Reading mutations in a nanobody against an alpha/beta hydrolase

The target, a Streptomycetaceae alpha/beta hydrolase or possibly one domain of it: MTASALHYEHPWIGRDVEDTATGRRGTLRAIAPDGDRPRPVAWLLPSGGGKEWTTDPEVLADPAPVT

The starting nanobody: QVQLVESGGGLVQAGGSLRLSCAVSGRLLSTNGTGWFRQAPGKEREFVATIGWDGLLMLYADSVKGRFTISRDTAKNMVFLQMNSLKIEDTALYYCAVLNWDGGYSDDFEALVDYWGQGTQVTVSS

Predicted structure:
């Protein structure tokens, strides 16, 4: 089964969350494979724009309410 | 001793819905991933969906994306599969499973399974 045959979901996609590995907050845009890595990464968008970063989905916390 | 008991299978018309349930005993859902597999007549058993130990990360086979939803009730130690928009090709024996899933892709999700249920039959008619 290739990566394109599977679909990740996470209830916090679209919500502002904390990345506890770095202490940063951002909007969780997606959970997706990252190149050849065996585990998926969480893609986060900083408030106010800027470069997305990745972290481990397991270290996400504290989702903000949807407004 | 870990036991998995599936229920909710049956006969349903194409386009219909069913909800499968899996009661897990002898192990808390918070310690492992859980998921669903299916086996159609004459075919190998295939991965359908899994939900992680924390109840957050979920993974679906592309063939069921947008139609099936895995969920769990940790207090009742139960896992569910809501199946909507059922198609004739969804006809299969559906198995609940406890698996050592770390969130990754695998070419062989069956190799991760520690415990299987006995299966519940889903039959979709035209």
């Amino acid at each position: 089964m290739t990566a394109s045959a599977l679909h990740y979901e996470h209830p916090w996609i679209g919500r502002d969350v904390e990345d506890t590995a770095t202490g940063r907050r951002g909007t969780l845009r997606a959970i997706a494979p990252d190149g050849d890595r065996p585990r998926p990464v969480a893609w986060l968008l900083p408030s106010g724009g800027g470069k997305e970063w990745t972290t481990d989905p397991e270290v996400l916390a504290d989702p903000a309410p949807v407004t | 001793q870990v036991q998995l008991v599936e229920s909710g299978g049956g006969l349903v018309q194409a386009g219909g819905s069913l909800r499968l349930s899996c009661a897990v005993s002898g192990r808390l859902l918070s310690t492992n991933g859980t998921g669903w597999f299916r086996q159609a007549p004459g075919k190998e058993r295939e991965f359908v969906a899994t939900i992680g130990w924390d109840g957050l990360l979920m993974l679906y086979a592309d063939s069921v994306k947008g139609r099936f939803t895995i969920s769990r009730d940790t207090a009742k130690n139960m896992v569910f599969l809501q199946m909507n928009s059922l198609k004739i090709e969804d006809t299969a024996l559906y198995y609940c499973a406890v698996l050592n899933w770390d969130g990754g892709y695998s070419d062989d999700f069956e190799a991760l399974v520690d415990y299987w249920g006995q299966g519940t039959q889903v039959t979709v008619s035209s």

Residues are numbered sequentially along each chain, not by an antibody scheme. The nanobody's CDR2 and adjoining framework lie along the target's L6–E9 strand and the H10–W12 loop after it. CDR2 also reaches E58 in a target helix, while CDR3 meets target L6, Y8 and R39. All structures and effects described here come from computer models, and none has been checked by experiment. Mutations are always in the nanobody, and each mutant is compared with the working design, the best so far.

1. L56 in CDR2 rests on target H10, P11 and W12, and L59 on L6, H7 and Y8. In CDR3, Y105 and F109 also meet target L6, and Y105 hydrogen-bonds to the target backbone. What does L56H/L59I/Y105S/F109V do? Predicted binding is greatly reduced, and no reliable complex emerges. Shrinking both aromatic residues while altering both leucines probably removes too much nonpolar contact.

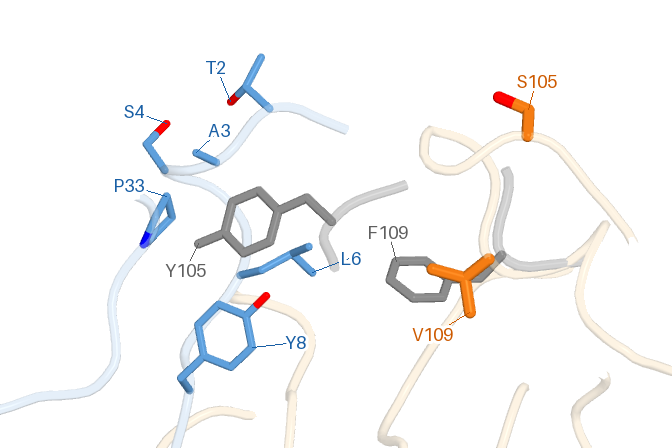
Y105S and F109V overlaid on the earlier pose near target L6, Y8 and P33, with old side chains gray, new ones orange and target residues blue. Dashes in these pictures mark polar contacts in a single prediction; a bond that most other predictions lack is treated as absent in the text.

2. W53 in CDR2 hydrogen-bonds to target E58, while G104 in CDR3 only grazes Y8 and P38–P40. How does W53K/G104Y compare? Predicted binding is essentially unchanged, so the starting design stays. K53 finds no lasting partner, Y104 lies against target P38 and R39, and nanobody D102 gains a salt bridge to R39 but nears the like-charged E58. Gains and losses may cancel.

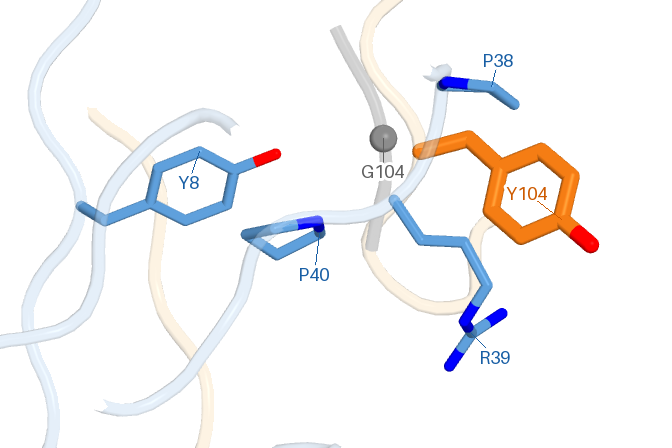
G104Y beside target P38 and R39.

3. Besides L56 on the target loop, M58 pairs its backbone with target E9, D102 contacts R39, and D107 brushes M1. What follows from L56T/M58K/D102R/D107E? This is a far poorer predicted binder, with no dependable placement. Threonine offers the loop less hydrocarbon, and R102 may repel target R39, though neither effect is isolated.

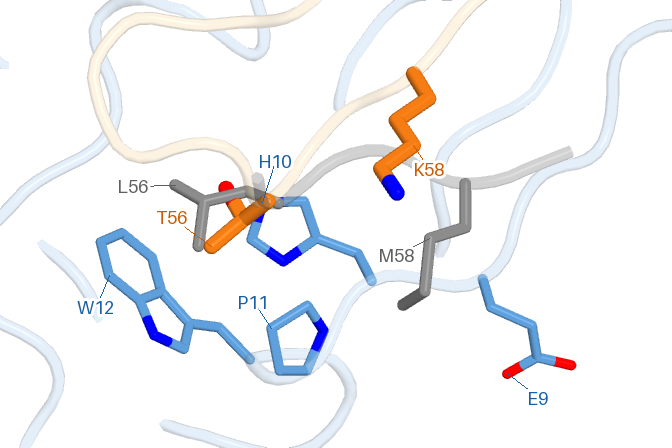
L56T and M58K near target E9, H10, P11 and W12.

4. L57 sits against target Y8 and I31, between L56 on the loop and L59 on the strand, while G104 makes little contact. How does L56A/L57M/L59D/G104N fare? It is far inferior by the score, and its position on the target is uncertain. Alanine likely leaves a gap, and aspartate puts a charge where leucine covered the strand.

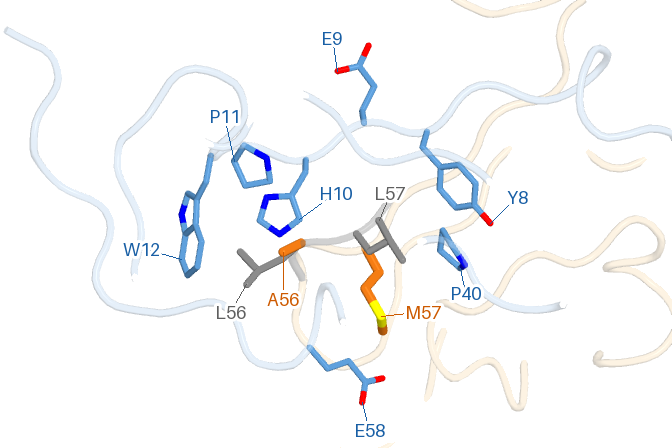
L56A and L57M overlaid on the earlier pose near target Y8, H10, P11 and W12.

5. What if only the leucines on the target's H10–W12 loop and L6–Y8 stretch change, as in L56E/L59F? The pair is predicted to diminish binding sharply, leaving no trustworthy pose. A carboxylate may be costly to bury against the loop's rings, and phenylalanine may crowd the strand.

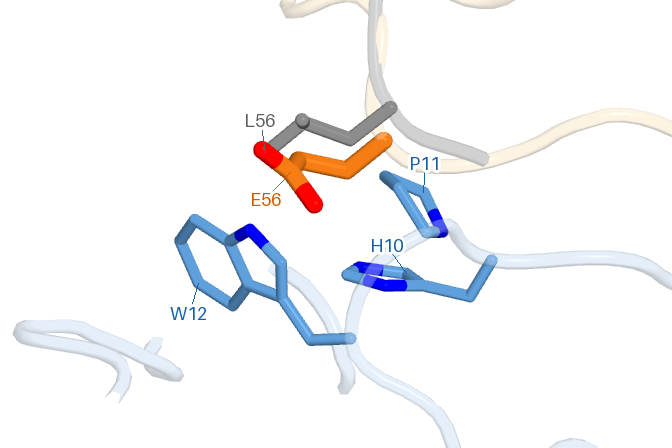
L56E overlaid on the earlier pose beside target H10, P11 and W12.

6. W53 donates a hydrogen bond to target E58, and F109 leans on target L6. What is the effect of W53R/F109L? Predicted binding is improved, and this becomes the working design. R53 forms a salt bridge with E58, while L109 only skims L6. Nanobody D102 gains a salt bridge to target R39, and Y105 adds hydrogen bonds to target Y8 and P38. The new pairing at E58, which lysine failed to make, is a plausible cause, but F109L may contribute.

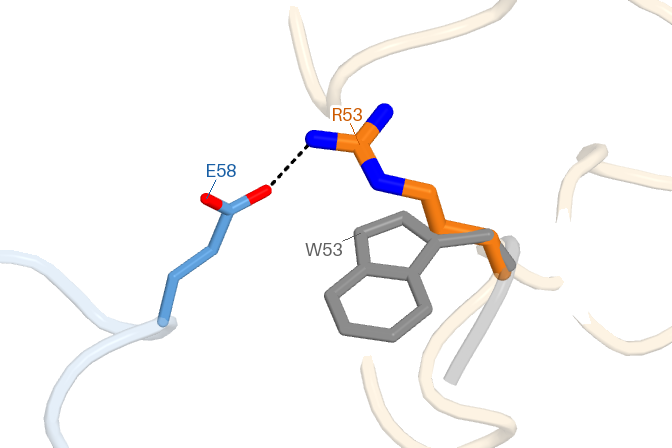
W53R beside target E58.

7. L59 covers target L6, H7 and Y8, and D107 now just brushes A3. Does L59V/D107N make a difference? It is a poorer predicted binder. V59 keeps L6 and Y8 but loses H7, nanobody Y105 gives up hydrogen bonds to L6 and Y8, and nanobody D54 comes close to the like-charged target E58. N107 remains peripheral, so the shorter valine is the likelier cause.

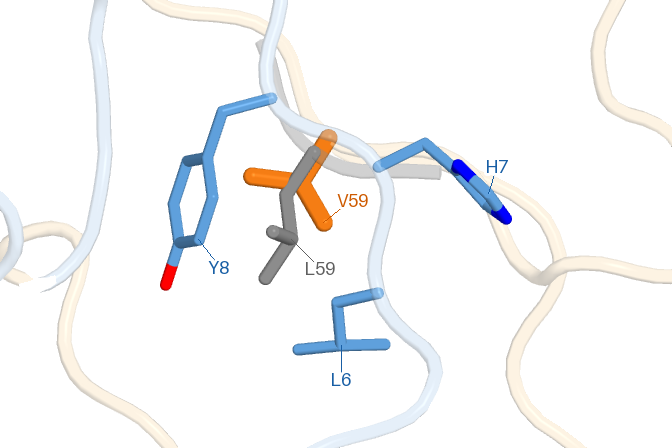
L59V against target L6, H7 and Y8.

8. D54 and L99 have no stable target partners, whereas L56 lies on the loop and D102 pairs with target R39. What happens with D54R/L56G/L99G/D102R? Predicted binding is much reduced, and the complex cannot be placed with confidence. Removing the side chain at 56 and reversing the charge facing R39 could each be enough, so little can be learned about the other mutations.

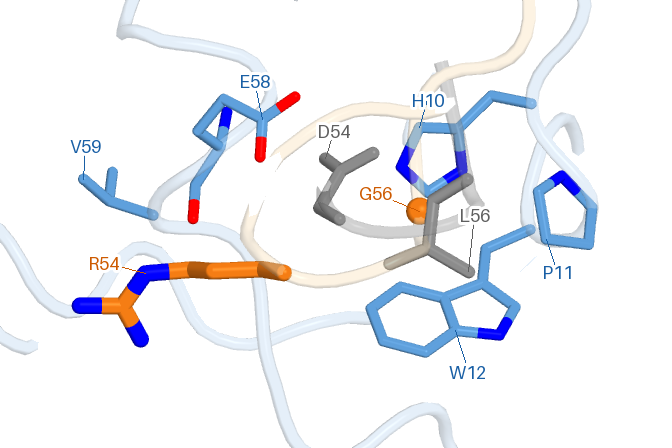
L56G and D54R near target H10, P11, W12 and E58.

9. L57 and L59 both touch target Y8, the backbone of G103 hydrogen-bonds to it, and D107 lies near target A3. How does L57T/L59F/G103S/D107G rank? It is inferior by the score and lacks a reliable pose. Making 57 smaller and 59 bulkier may spoil the fit around Y8, although the CDR3 mutations cannot be separated out.

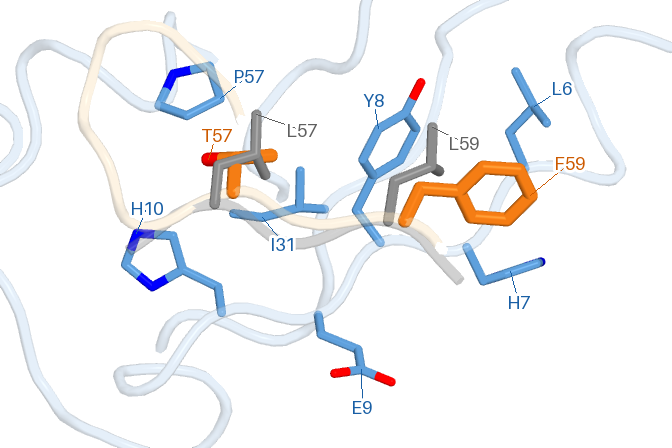
L59F and L57T near target L6, H7, Y8 and I31.

10. L57 touches target Y8, while Y105 lies against L6, Y8 and P33 and hydrogen-bonds to the backbone of L6. What comes of L57H/Y105W? The mutant is a much poorer predicted binder, with no credible docking position. Histidine is more polar than leucine, and tryptophan is larger than tyrosine and lacks its hydroxyl, so either might disturb this patch.

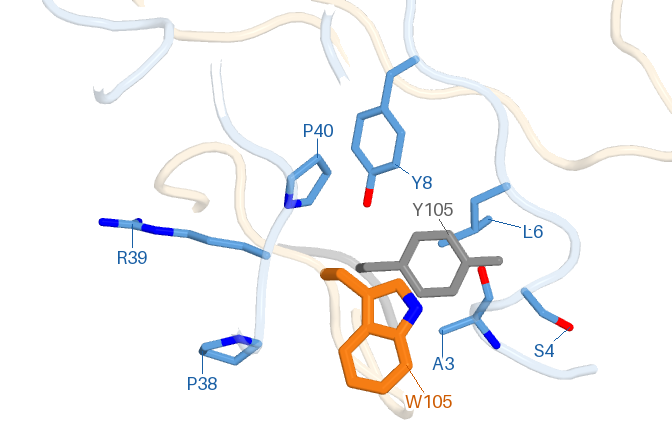
Y105W near target L6, Y8 and P38.

11. L56 contacts target H10, P11 and W12, while D107 scarcely reaches A3. What does the model make of L56E/D107Y? Predicted binding is strongly reduced, and no clear pose is found. Because 107 contributes so little contact, suspicion falls on the charge at 56, though the added tyrosine could also interfere.

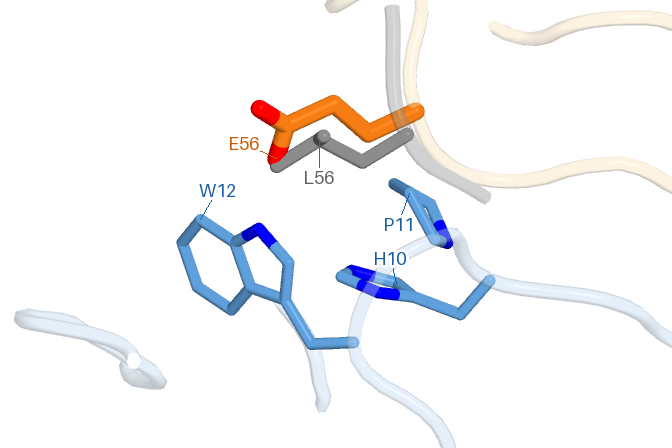
L56E beside target H10, P11 and W12.

12. Methionine is flexible and similar in size to L59, which lies along target L6–Y8. With L56 on the loop also replaced, how does L56E/L59M do? It is far inferior by the score, again without a dependable complex. Glutamate at 56 has fared badly with each different companion, suggesting that the loop prefers an uncharged partner.

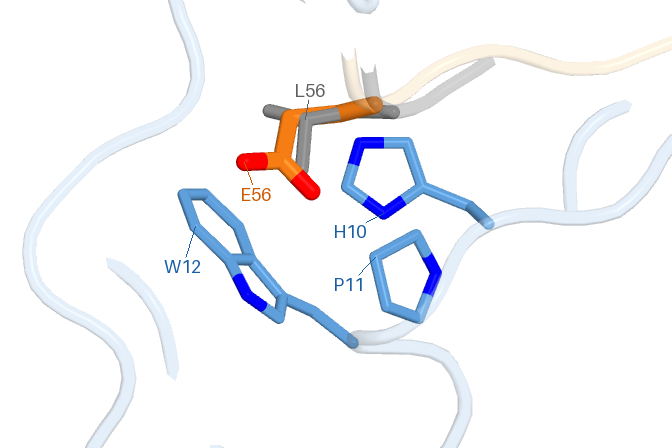
L56E next to the target's H10–W12 loop.

13. L56V keeps a hydrocarbon on the target's H10–W12 loop, and S106P replaces a CDR3 residue that grazes target L6. What do they do together? They are predicted to diminish binding severely, and the binding mode is unresolved. Valine may be too short for the loop, or proline may distort the CDR3 backbone.

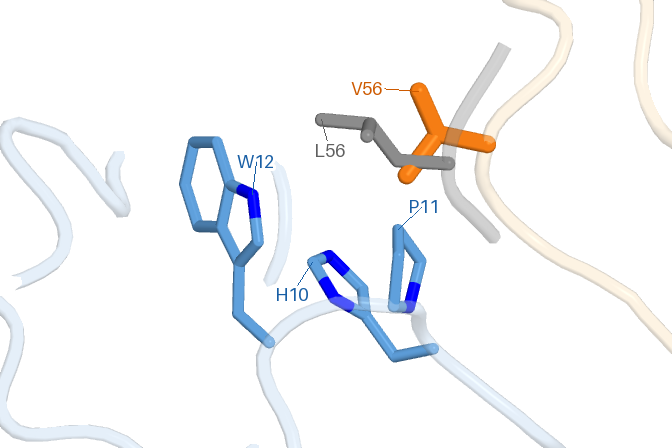
L56V facing target H10, P11 and W12.

14. R53 and D102 form salt bridges with target E58 and R39, L56 sits on the loop, and G104 lightly touches target Y8, P38 and R39. Where does R53Y/L56F/D102Y/G104T stand? It is a far poorer predicted binder, with no convincing pose. Neither salt bridge can form with tyrosine, and a rigid ring at 56 may fit less well than leucine.

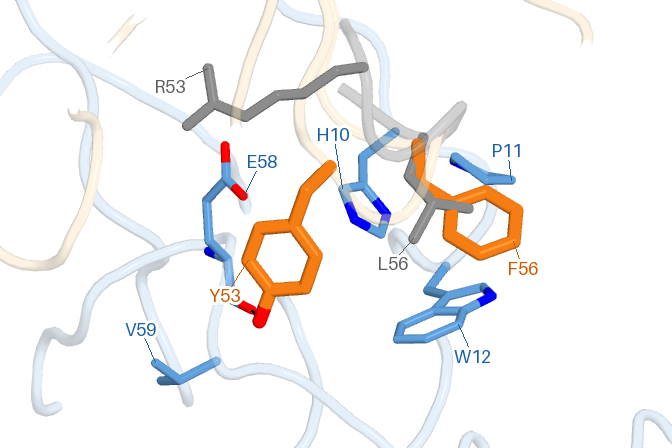
L56F and R53Y near target H10, P11, W12 and E58.

15. G33 and T34 in CDR1, D54 in CDR2 and L112 in CDR3 all lack steady contact with the target. What does G33A/T34I/D54N/L112K change? Predicted binding is reduced. N54 hydrogen-bonds with target E58, and nanobody W101 meets Y8, but D102 loses its salt bridge to target R39 and Y105 leaves P33. The other new residues stay off the target, so they may act indirectly through loop shape.

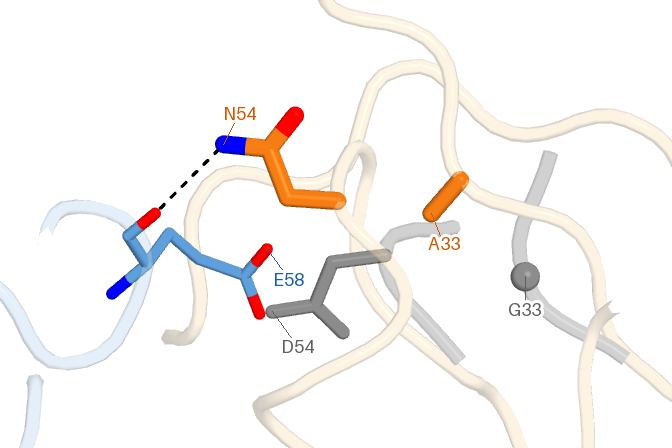
D54N and G33A with target E58.

16. N32, T34 and D54 have no regular target partners, and G103 hydrogen-bonds through its backbone to target Y8. What is the result of N32D/T34I/D54R/G103S? It is predicted to boost binding greatly and becomes the working design. The pose shifts, and R54 hydrogen-bonds to the backbone of target E58 and L60. Nanobody L57 moves from target Y8 onto H10, P40 and P57, while L59 leaves L6 and H7 but keeps Y8. D32, I34 and S103 make no lasting contact. Arginine plausibly suits the backbone carbonyls at the end of the acidic helix, but D54R, T34I and G103S have each appeared in poorer mutants, so credit belongs to the combination.

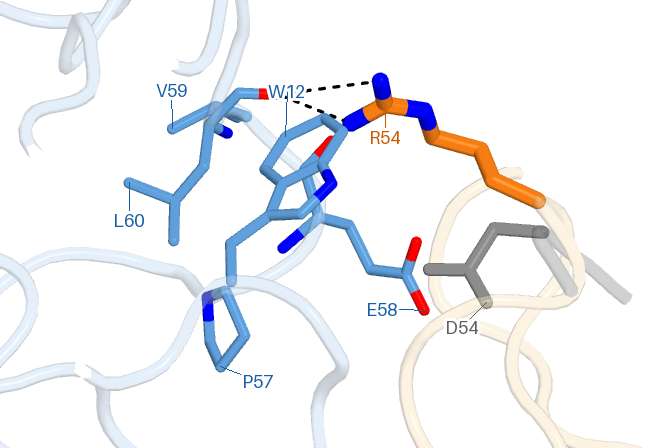
D54R near target P57, E58, V59 and L60.

17. In this pose L56 still covers the loop, L57 touches target H10, I31, P40 and P57, L59 touches Y8, and D102 pairs with R39. How does L56K/L57Y/L59A/D102Y perform? It is inferior by the score. Y57 adds a hydrogen bond to target E58, and A59 touches L6 and Y8, but K56 holds only H10, and Y102 trades the salt bridge for a hydrogen bond and packing. Framework Y60 and D62 lose their backbone pairing with target H7 and A5. The weaker hold on loop and strand probably outweighs the additions.

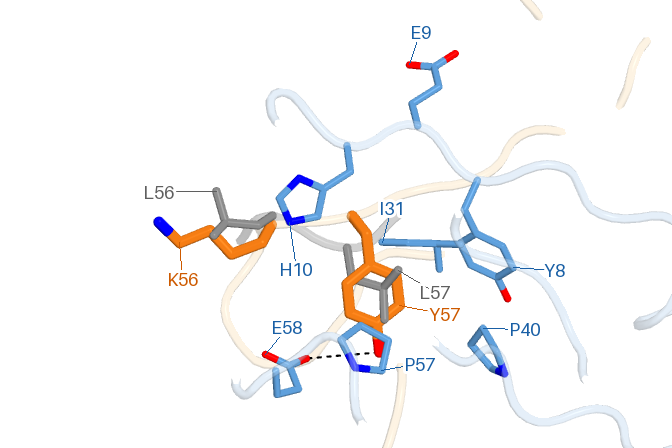
L57Y and L56K near target Y8, H10, I31, P57 and E58.

18. With L56 against target H10, P11 and W12 and L59 against Y8, what does the aromatic pair L56F/L59F bring? Predicted binding is drastically reduced, and no reliable arrangement is found. Both positions remain hydrophobic, which suggests that size and shape matter at one or both.

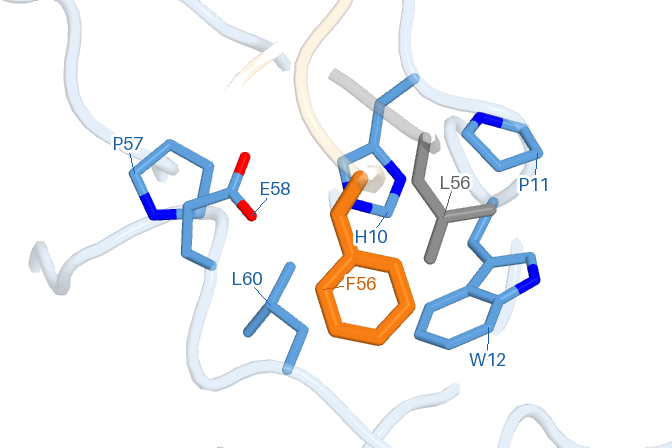
L56F near target H10, P11 and W12.

19. G52 skims target E58, L56 lies on the loop, Y105 now has no steady partner, and D107 grazes target M1, D36 and P38. What about G52F/L56I/Y105W/D107N? It is a poorer predicted binder. I56 keeps leucine's partners, F52 presses on target E58, W105 meets D36, and N107 stays marginal. Nanobody L57 and W101 both lose target P40, and K65 loses its hydrogen bond to H7. The new rings may displace existing contacts, but the contacts do not settle the cause.

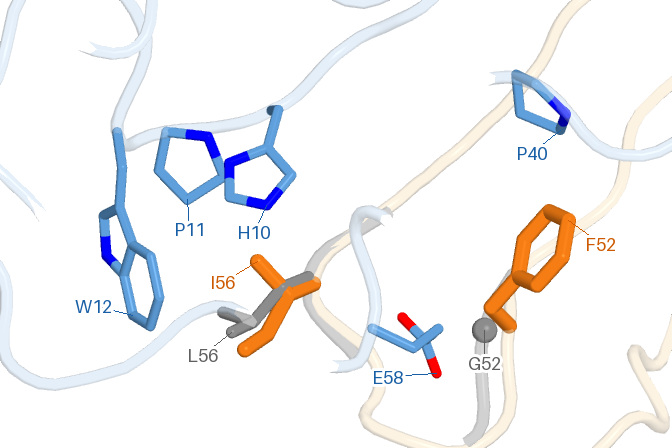
L56I and G52F near target H10, P11, W12 and E58.

The best design overall is mutant 16, which carries N32D/T34I/W53R/D54R/G103S/F109L. It is a far better predicted binder than the start, though its modelled interface is only moderately certain.

Its sequence: QVQLVESGGGLVQAGGSLRLSCAVSGRLLSTDGIGWFRQAPGKEREFVATIGRRGLLMLYADSVKGRFTISRDTAKNMVFLQMNSLKIEDTALYYCAVLNWDSGYSDDLEALVDYWGQGTQVTVSS

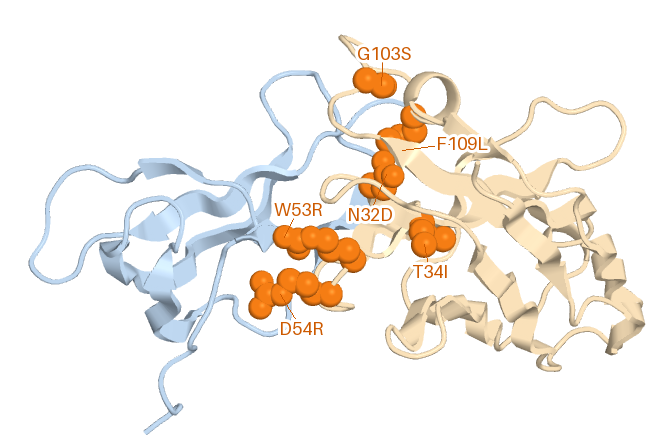
The final complex, with the target pale blue, the nanobody pale orange and side chains that differ from the start as orange spheres.

The predictions favor a core of leucines in CDR2: L56 on target H10, P11 and W12, L57 among H10, I31, P40 and P57, and L59 on Y8. Every mutant replacing one of them ranks lower, although none changes a leucine alone. Alongside, nanobody M58, Y60 and D62 pair their backbones with target E9, H7 and A5, and K65 hydrogen-bonds to H7. Nonpolar side chains extend the interface, with F47 and L109 on target L6 and W101 on R39 and P40.

Around this core, the models favor an acidic residue at 102 facing target R39 and arginine near the target's E58 helix. R53 supplies that contact in the earlier pose, and R54 does so in the final one by bonding to the backbone of E58 and L60. They argue against charged, small or aromatic replacements at 56 and 59, against arginine facing R39, and against new contacts that come at the expense of the strand pairing or the R39 salt bridge.